A lone tryptophan lies amid the alanines, arginines and other helical residues of this site on a small hydrophilic protein from Streptomyces. The binder is a nanobody, numbered sequentially along its chain. All structures and effects on binding described here are computed, not measured.

Target sequence: MSVANEYRGRARELQAIADAWQRAAEEATDPEQRQRLMDKARRVKEQSEQEARLSDRDTTGPQK

Starting nanobody: QVQLVESGGGLVQAGGSLRLSCAASERLSNIVEIGWFRQAPGKEREFVAAIDQVIGELDYADSVKGRFTISRDNNKNTISLQMNSLKPEDTAVYYCAAVTGPEDGGGVLVYTHWGQGTQVTVSS

In silico complex, binder last:
């Protein structure tokens, strides 16, 4: 399995976890807890997007 | 099933320190998030600190930032909470709690596993 495929696999895993945190935040009744969980979902999603970009750099690097 | 056991609570004077530990019956890598909550008499349970096991980030309640440090012991499937500069307002029962996965919470990530708690009492 290539390095790019490993980044894509982890990026998908992170996105699923971020979505699950977002759903938990939407169900929270305490506004402070909701904000904490929303922030967590955002951070995990940002990591997913970074891992996806590393996959793209691997496949597009020397083509320029 | 994940089981959590706390230890390290006790009585300490204001300004003192305590170190809490939490042992998990399952490998920490199978846990999405693990951390600490506390509950003082007559108050709602509140978040204290957690380790996100997926991206490795630490999260702290504002009331404990700079005084408490959460850490993982790589050799003993445990987490610890180092509590420094303790105040009487920190007096509470401290609970270890874990999120084991969305399937355990019906598709959402929630704390589904809790320890029995350990008492921390800070006298002035």
């Amino acid at each position: 399995m290539s390095v790019a495929n490993e980044y894509r696999g982890r990026a998908r895993e992170l996105q699923a976890i971020a979505d699950a945190w977002q759903r938990a935040a939407e169900e929270a009744t305490d506004p402070e807890q909701r904000q904490r969980l929303m922030d967590k979902a955002r951070r995990v999603k940002e990591q997913s997007e970074q891992e996806a970009r590393l996959s793209d750099r691997d496949t597009t690097g020397p083509q320029k | 099933q994940v089981q959590l056991v706390e230890s390290g609570g006790g009585l300490v004077q204001a300004g003192g320190s305590l170190r809490l530990s939490c042992a998990a019956s399952e490998r920490l890598s199978n846990i999405v998030e693990i951390g600490w909550f506390r509950q003082a008499p007559g108050k709602e349970r509140e978040f204290v600190a957690a380790i996100d096991q997926v991206i490795g980030e630490l999260d702290y309640a504002d009331s404990v930032k700079g005084r408490f440090t959460i850490s993982r012991d790589n050799n003993k499937n445990t987490i610890s909470l180092q509590m420094n500069s303790l105040k009487p307002e920190d007096t509470a029962v401290y609970y270890c709690a874990a999120v084991t996965g969305p399937e355990d919470g019906g598709g959402v990530l929630v704390y589904t596993h809790w320890g029995q708690g350990t008492q921390v009492t800070v006298s002035s």

Initially, the binder's Val32, Glu33, Val99 and Leu109 surround the target's tryptophan, Trp21. Its Glu33, Asp52, Glu57 and Asp59 form salt bridges along a basic stripe of target residues: Arg36, Lys40 and Arg43.

The first candidate, L58K with G107E, leaves the modelled interaction about the same. Position 58 in CDR2 has no stable partner either way. Position 107 in CDR3 keeps its hydrogen bond to target Arg23, which uses the backbone and so needs no particular side chain.

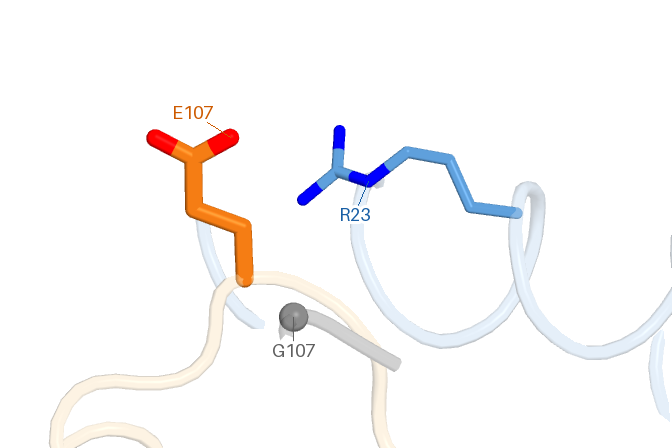
G107E beside target Arg23, with the old side chain gray, the new one orange and target residues blue. These views use one predicted model apiece and draw its polar contacts as dashes; the text counts only contacts that most of the models share.

D52W with I55H brings a large predicted loss. In CDR2, Asp52 pairs with target Lys40, while Ile55 rests against target Arg43, Val44 and Gln47. The candidate has no reliable pose, so lost charge and added bulk are only plausible causes.

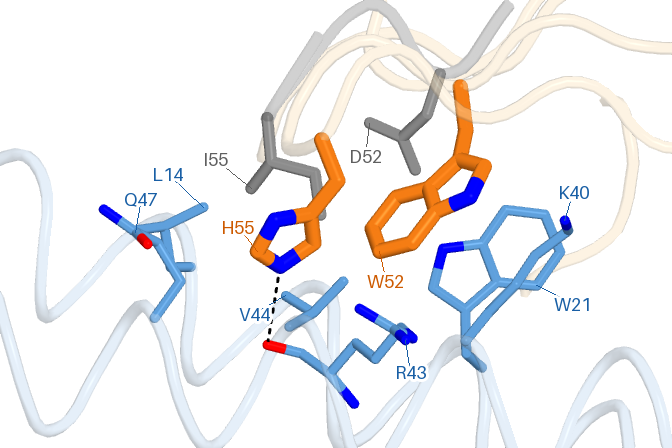
D52W and I55H among target Lys40, Arg43, Val44 and Gln47.

Combining D52E and L109W makes the modelled interaction weaker. The acid facing target Lys40 grows longer, and the leucine against target Ala20 and Trp21 becomes a bulky ring system. Either might fit poorly, but the pose is too uncertain to tell.

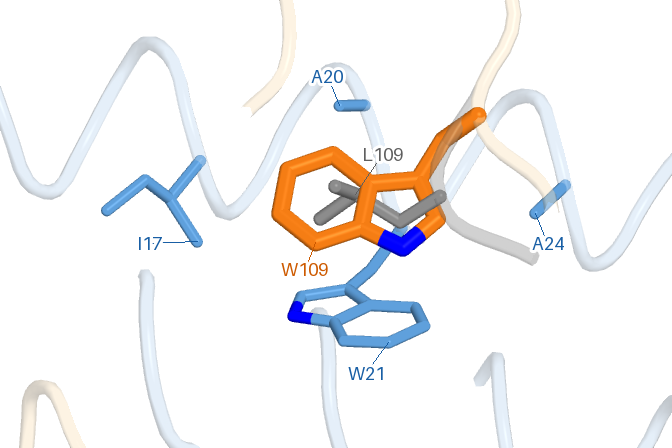
L109W near target Ile17, Ala20, Trp21 and Ala24.

With I55V and L109N, predicted binding hardly moves. The shorter Val55 retains only target Arg43, Asn109 gives up the leucine's packing, and binder Val54 leaves target Ile17. The binder's Val108 and Val110 meanwhile reach target Ala20 and Ala24, perhaps compensating. The starting nanobody remains the best design so far.

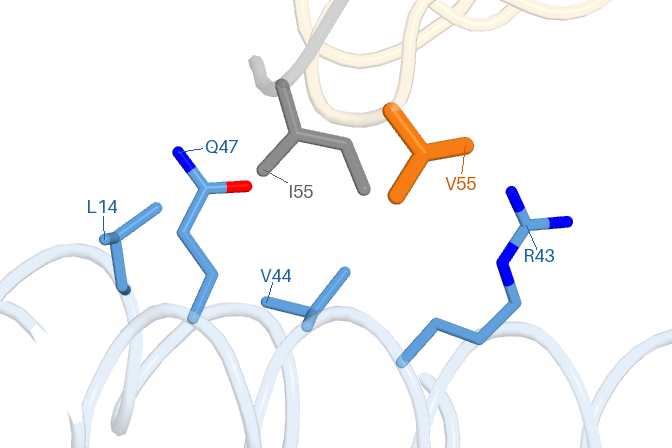
I55V beside target Arg43, Val44 and Gln47.

G107R and V110F produce a large predicted gain, and both CDR3 changes are carried forward. Val110 has no lasting contact, whereas Phe110 lies against target Ala20 and Trp21, a nonpolar surface well suited to an aromatic ring. Arg107 sits near target Arg23, normally an unfavorable pairing, and the backbone hydrogen bond to that residue passes from position 107 to binder Val108. The ring is the more appealing explanation, although neither change is tested alone.

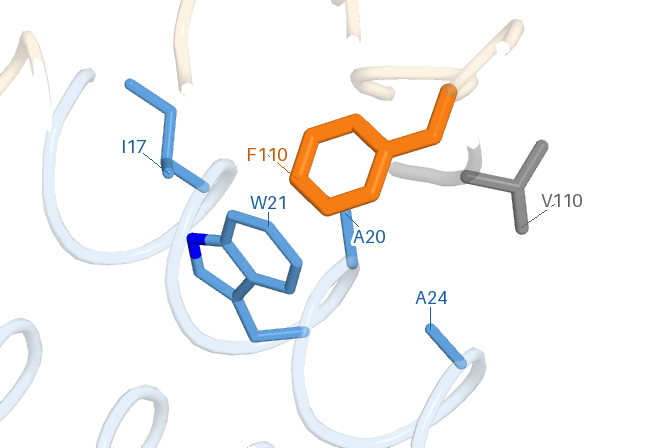
V110F near target Ala20 and Trp21, with the earlier binder overlaid on the new pose.

Against this new best design so far, L58I with E103R is predicted to bind worse. Position 58 stays out of contact, while Arg103 in CDR3 forms a salt bridge with target Glu13 where the glutamate had no partner. These contacts do not explain the loss, a reminder that an extra salt bridge guarantees nothing.

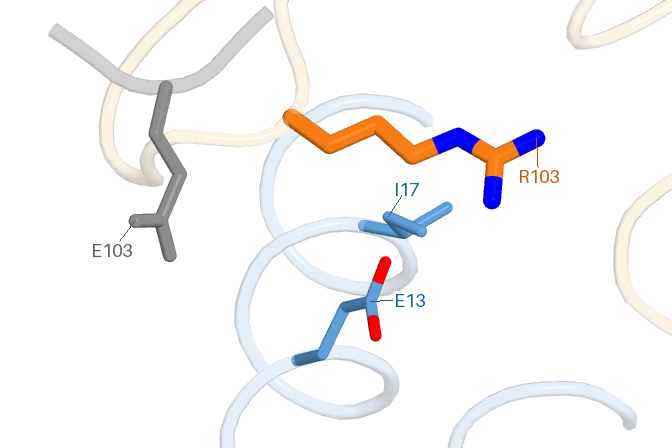
E103R near target Glu13 and Ile17.

The pair E33Y and L109R is strongly disfavored by the calculation, which finds no dependable pose. Glu33 in CDR1 touches target Trp21 and bridges to Arg36 and Lys40, while binder Leu109 now only grazes target Arg23. Removing an acid and adding a base probably suits this positive surface poorly.

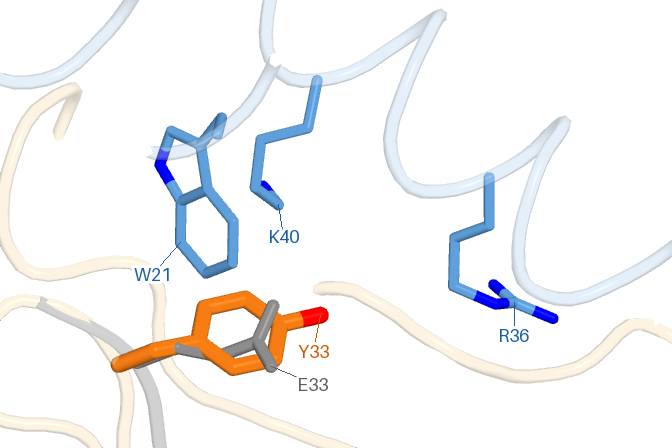
E33Y among target Trp21, Arg36 and Lys40.

A50D with F110M makes the modelled interaction much weaker and leaves the pose unresolved. Ala50 in CDR2 just brushes target Arg36, so an acid looks attractive there, but it may lack room. Methionine also removes the binder's ring from target Ala20 and Trp21.

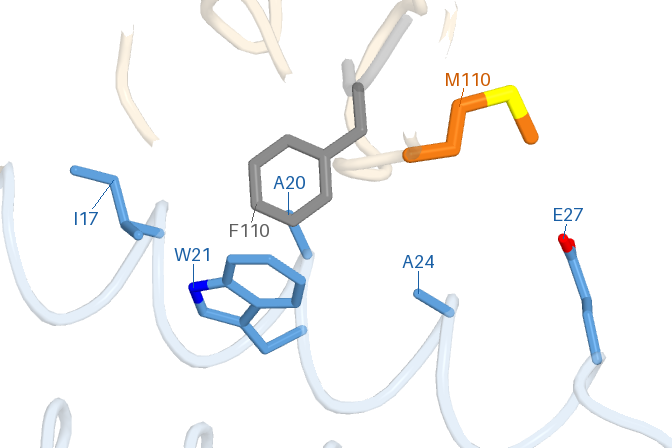
F110M near target Ala20 and Trp21, with the candidate overlaid on the earlier pose.

For A50L and D59Y, the predicted loss is large. At this stage binder Asp59 bridges to target Arg36 and Lys40. Tyrosine cannot supply that charge, and leucine may crowd position 50, though no trustworthy pose confirms either idea.

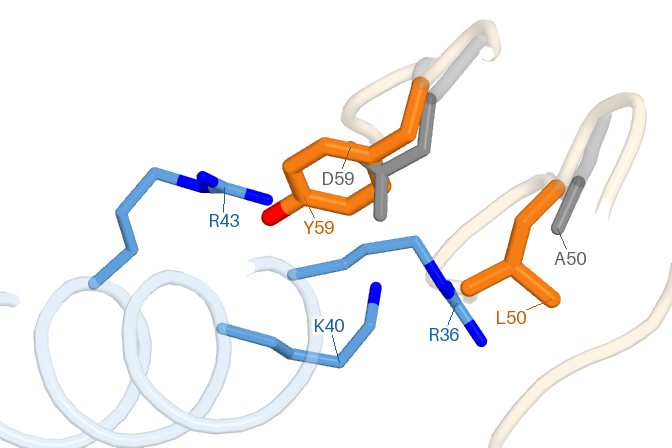
D59Y and A50L overlaid on the earlier pose, with target Arg36, Lys40 and Arg43.

The candidate carrying D52G and I55M is predicted to bind far worse. Glycine deletes the acid paired with target Lys40, and flexible methionine replaces the branched side chain against target Val44. Both could loosen CDR2, whose new contacts cannot be placed reliably.

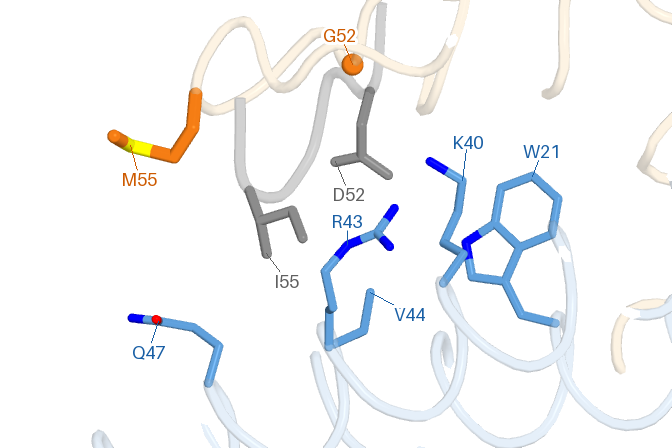
I55M and D52G overlaid on the earlier pose, near target Lys40 and Val44.

V108I and F110M together weaken the modelled interaction sharply. Binder Val108 covers target Ala16, Ile17 and Ala20 and hydrogen bonds to Arg23, but isoleucine merely skims target Ala20 and Glu27. Met110 loses the ring's contacts. The binder's Val99 and Leu109 return to target Trp21, apparently without making up the difference.

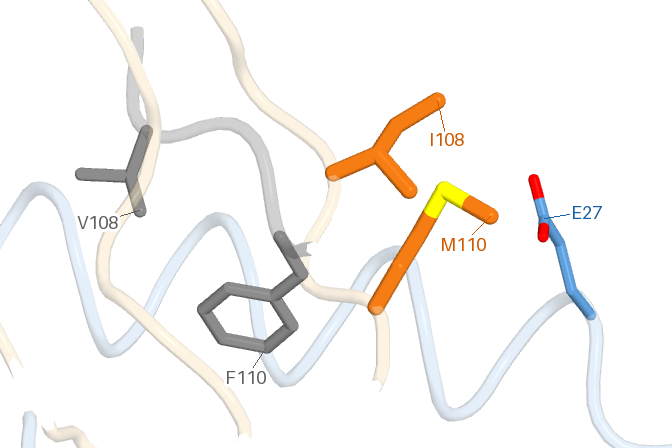
V108I and F110M with target Glu27, the earlier binder overlaid on the new pose.

Introducing D52N and I55Y gives a large predicted loss. Asparagine is about the size of aspartate but cannot form a salt bridge with target Lys40, which suggests that charge matters. Tyrosine also adds bulk by target Val44, however, and the pose is uncertain.

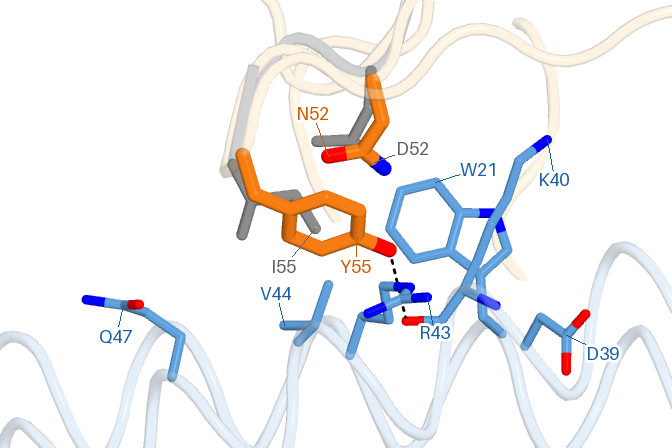
I55Y and D52N near target Lys40, Arg43 and Val44.

V32L with F110M is heavily disfavored by the calculation. Both positions lose their hold on target Trp21, and binder Val108 loses its hydrogen bond to target Arg23, while the binder's Val99 and Leu109 again move in. Hydrophobic character alone seems insufficient here, and shape probably counts too.

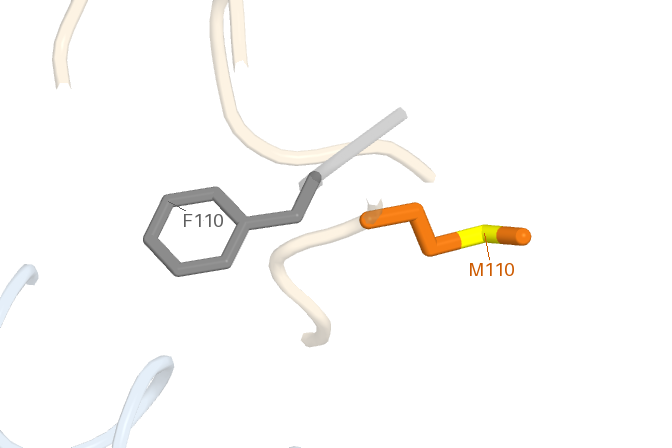
F110M, with the earlier binder overlaid on the new pose and no target residue near enough to draw.

With A50E and V54L, the modelled interaction gets much weaker. Binder Val54 contacts target Ile17 and makes a backbone hydrogen bond to target Arg10. Enlarging it, or the small binder Ala50 beside target Arg36, may disturb the fit, but no clear pose emerges.

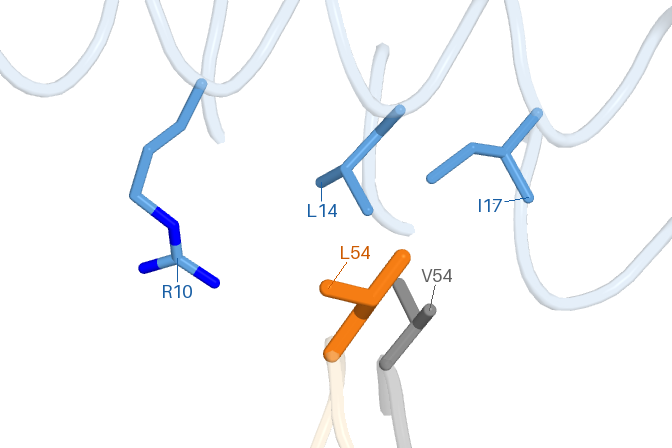
V54L near target Arg10, Leu14 and Ile17.

G56D with L58I is favored by the calculation, and both changes join the best design so far. Neither CDR2 position has a steady target contact before or after. Elsewhere, binder Asp59 stops packing against target Arg36 but keeps the salt bridge, and framework Glu46 approaches the similarly charged target Glu32. These contacts do not explain the gain, though extra negative charge or an altered loop shape might.

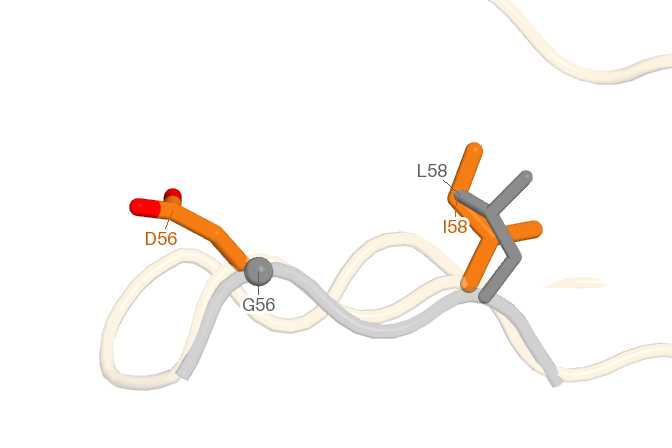
G56D and L58I, with no target residue near enough to draw.

Next, E33L and A50D cause a large predicted loss, with no credible pose. Leucine cannot keep the salt bridges from Glu33 to target Arg36 and Lys40, and an acid at binder position 50 apparently does not stand in for them.

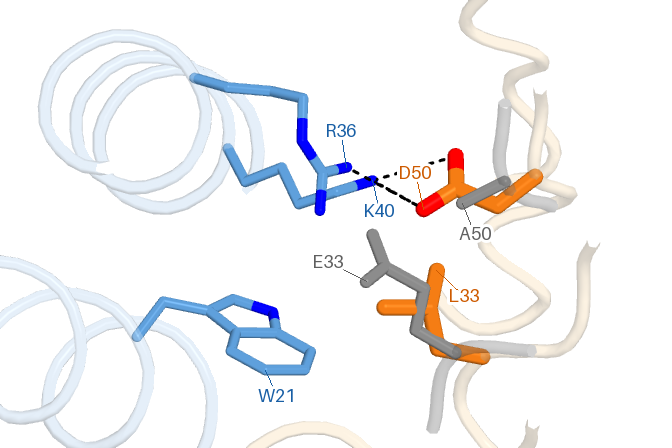
E33L and A50D beside target Trp21, Arg36 and Lys40.

D52E plus E57L is predicted to bind far worse. Glu52 still touches target Lys40, now along with Trp21, and Leu57 still touches target Arg43, but both salt bridges disappear. The pose shifts, separating framework Phe37 from target Gln33. Packing seems a poor substitute for charge pairing along this stripe.

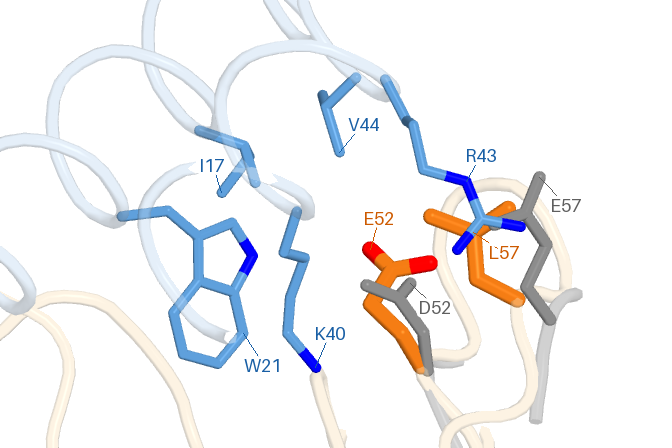
D52E and E57L near target Trp21, Lys40 and Arg43.

Pairing D52E with V108P greatly weakens the modelled interaction. Glu52 again fails to bridge to target Lys40 despite its charge, suggesting that length matters. Proline, which has no backbone NH, loses the hydrogen bond and settles against target Arg23, Ala24 and Glu27. In the shifted pose, binder Phe110 leaves target Ala20.

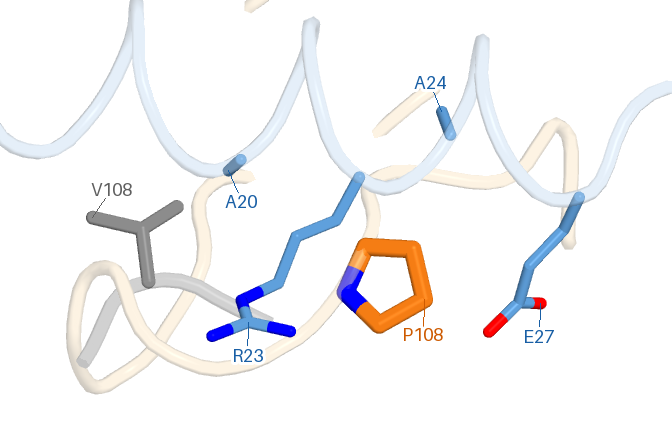
V108P with target Ala20, Arg23, Ala24 and Glu27, the earlier binder overlaid on the new pose.

E57D and D59T result in a large predicted loss. Asp57 preserves the salt bridge to target Arg43, whereas Thr59 only leans on target Arg36, giving up bridges to both arginines. That missing charge is the likelier cause, and new packing by the binder's Val54, Ile55 and Val99 does not offset the loss.

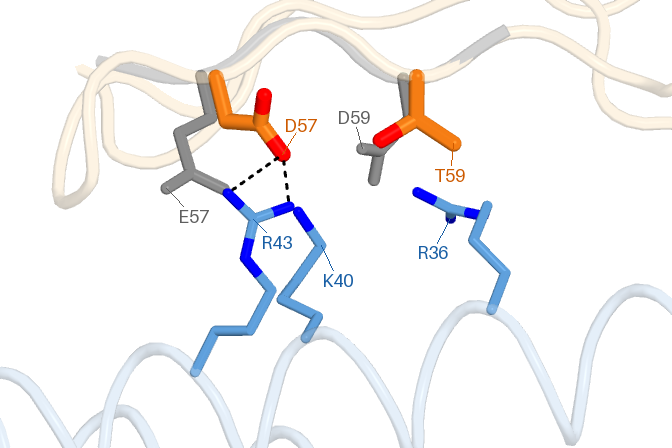
D59T and E57D beside target Arg36, Lys40 and Arg43.

The best design overall carries G56D, L58I, G107R and V110F. It is predicted to bind far better than the start, with moderate confidence in the modelled interface.

Final nanobody: QVQLVESGGGLVQAGGSLRLSCAASERLSNIVEIGWFRQAPGKEREFVAAIDQVIDEIDYADSVKGRFTISRDNNKNTISLQMNSLKPEDTAVYYCAAVTGPEDGGRVLFYTHWGQGTQVTVSS

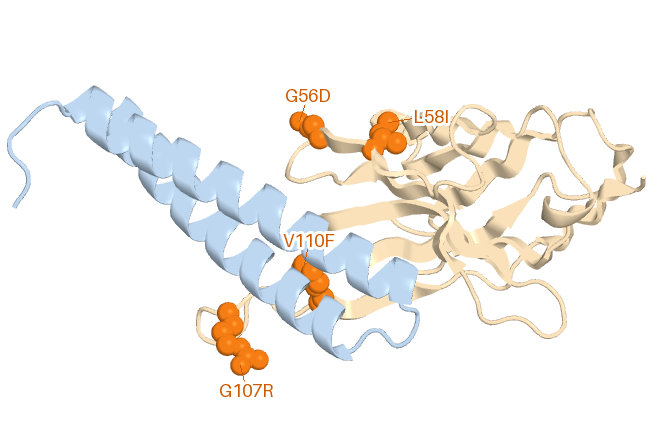
The final complex, with the target pale blue, the binder pale orange and the changed side chains as orange spheres.

The predictions favor a binder that meets the target's Arg36, Lys40 and Arg43 with acids at positions 33, 52, 57 and 59, preferably the short aspartate at 52. They also favor closely fitted nonpolar side chains: Phe110 and Val32 at target Trp21, Val108 across target Ala16, Ile17 and Ala20 with its backbone free to bond to Arg23, and Val54 and Ile55 at target Ile17 and Val44 respectively. Asp56 and Ile58 are favored as a pair without direct contact. Candidates that remove the bridging acids, enlarge Ala50 or trade Phe110 for methionine are disfavored, although each of these lessons rests on changes made in pairs.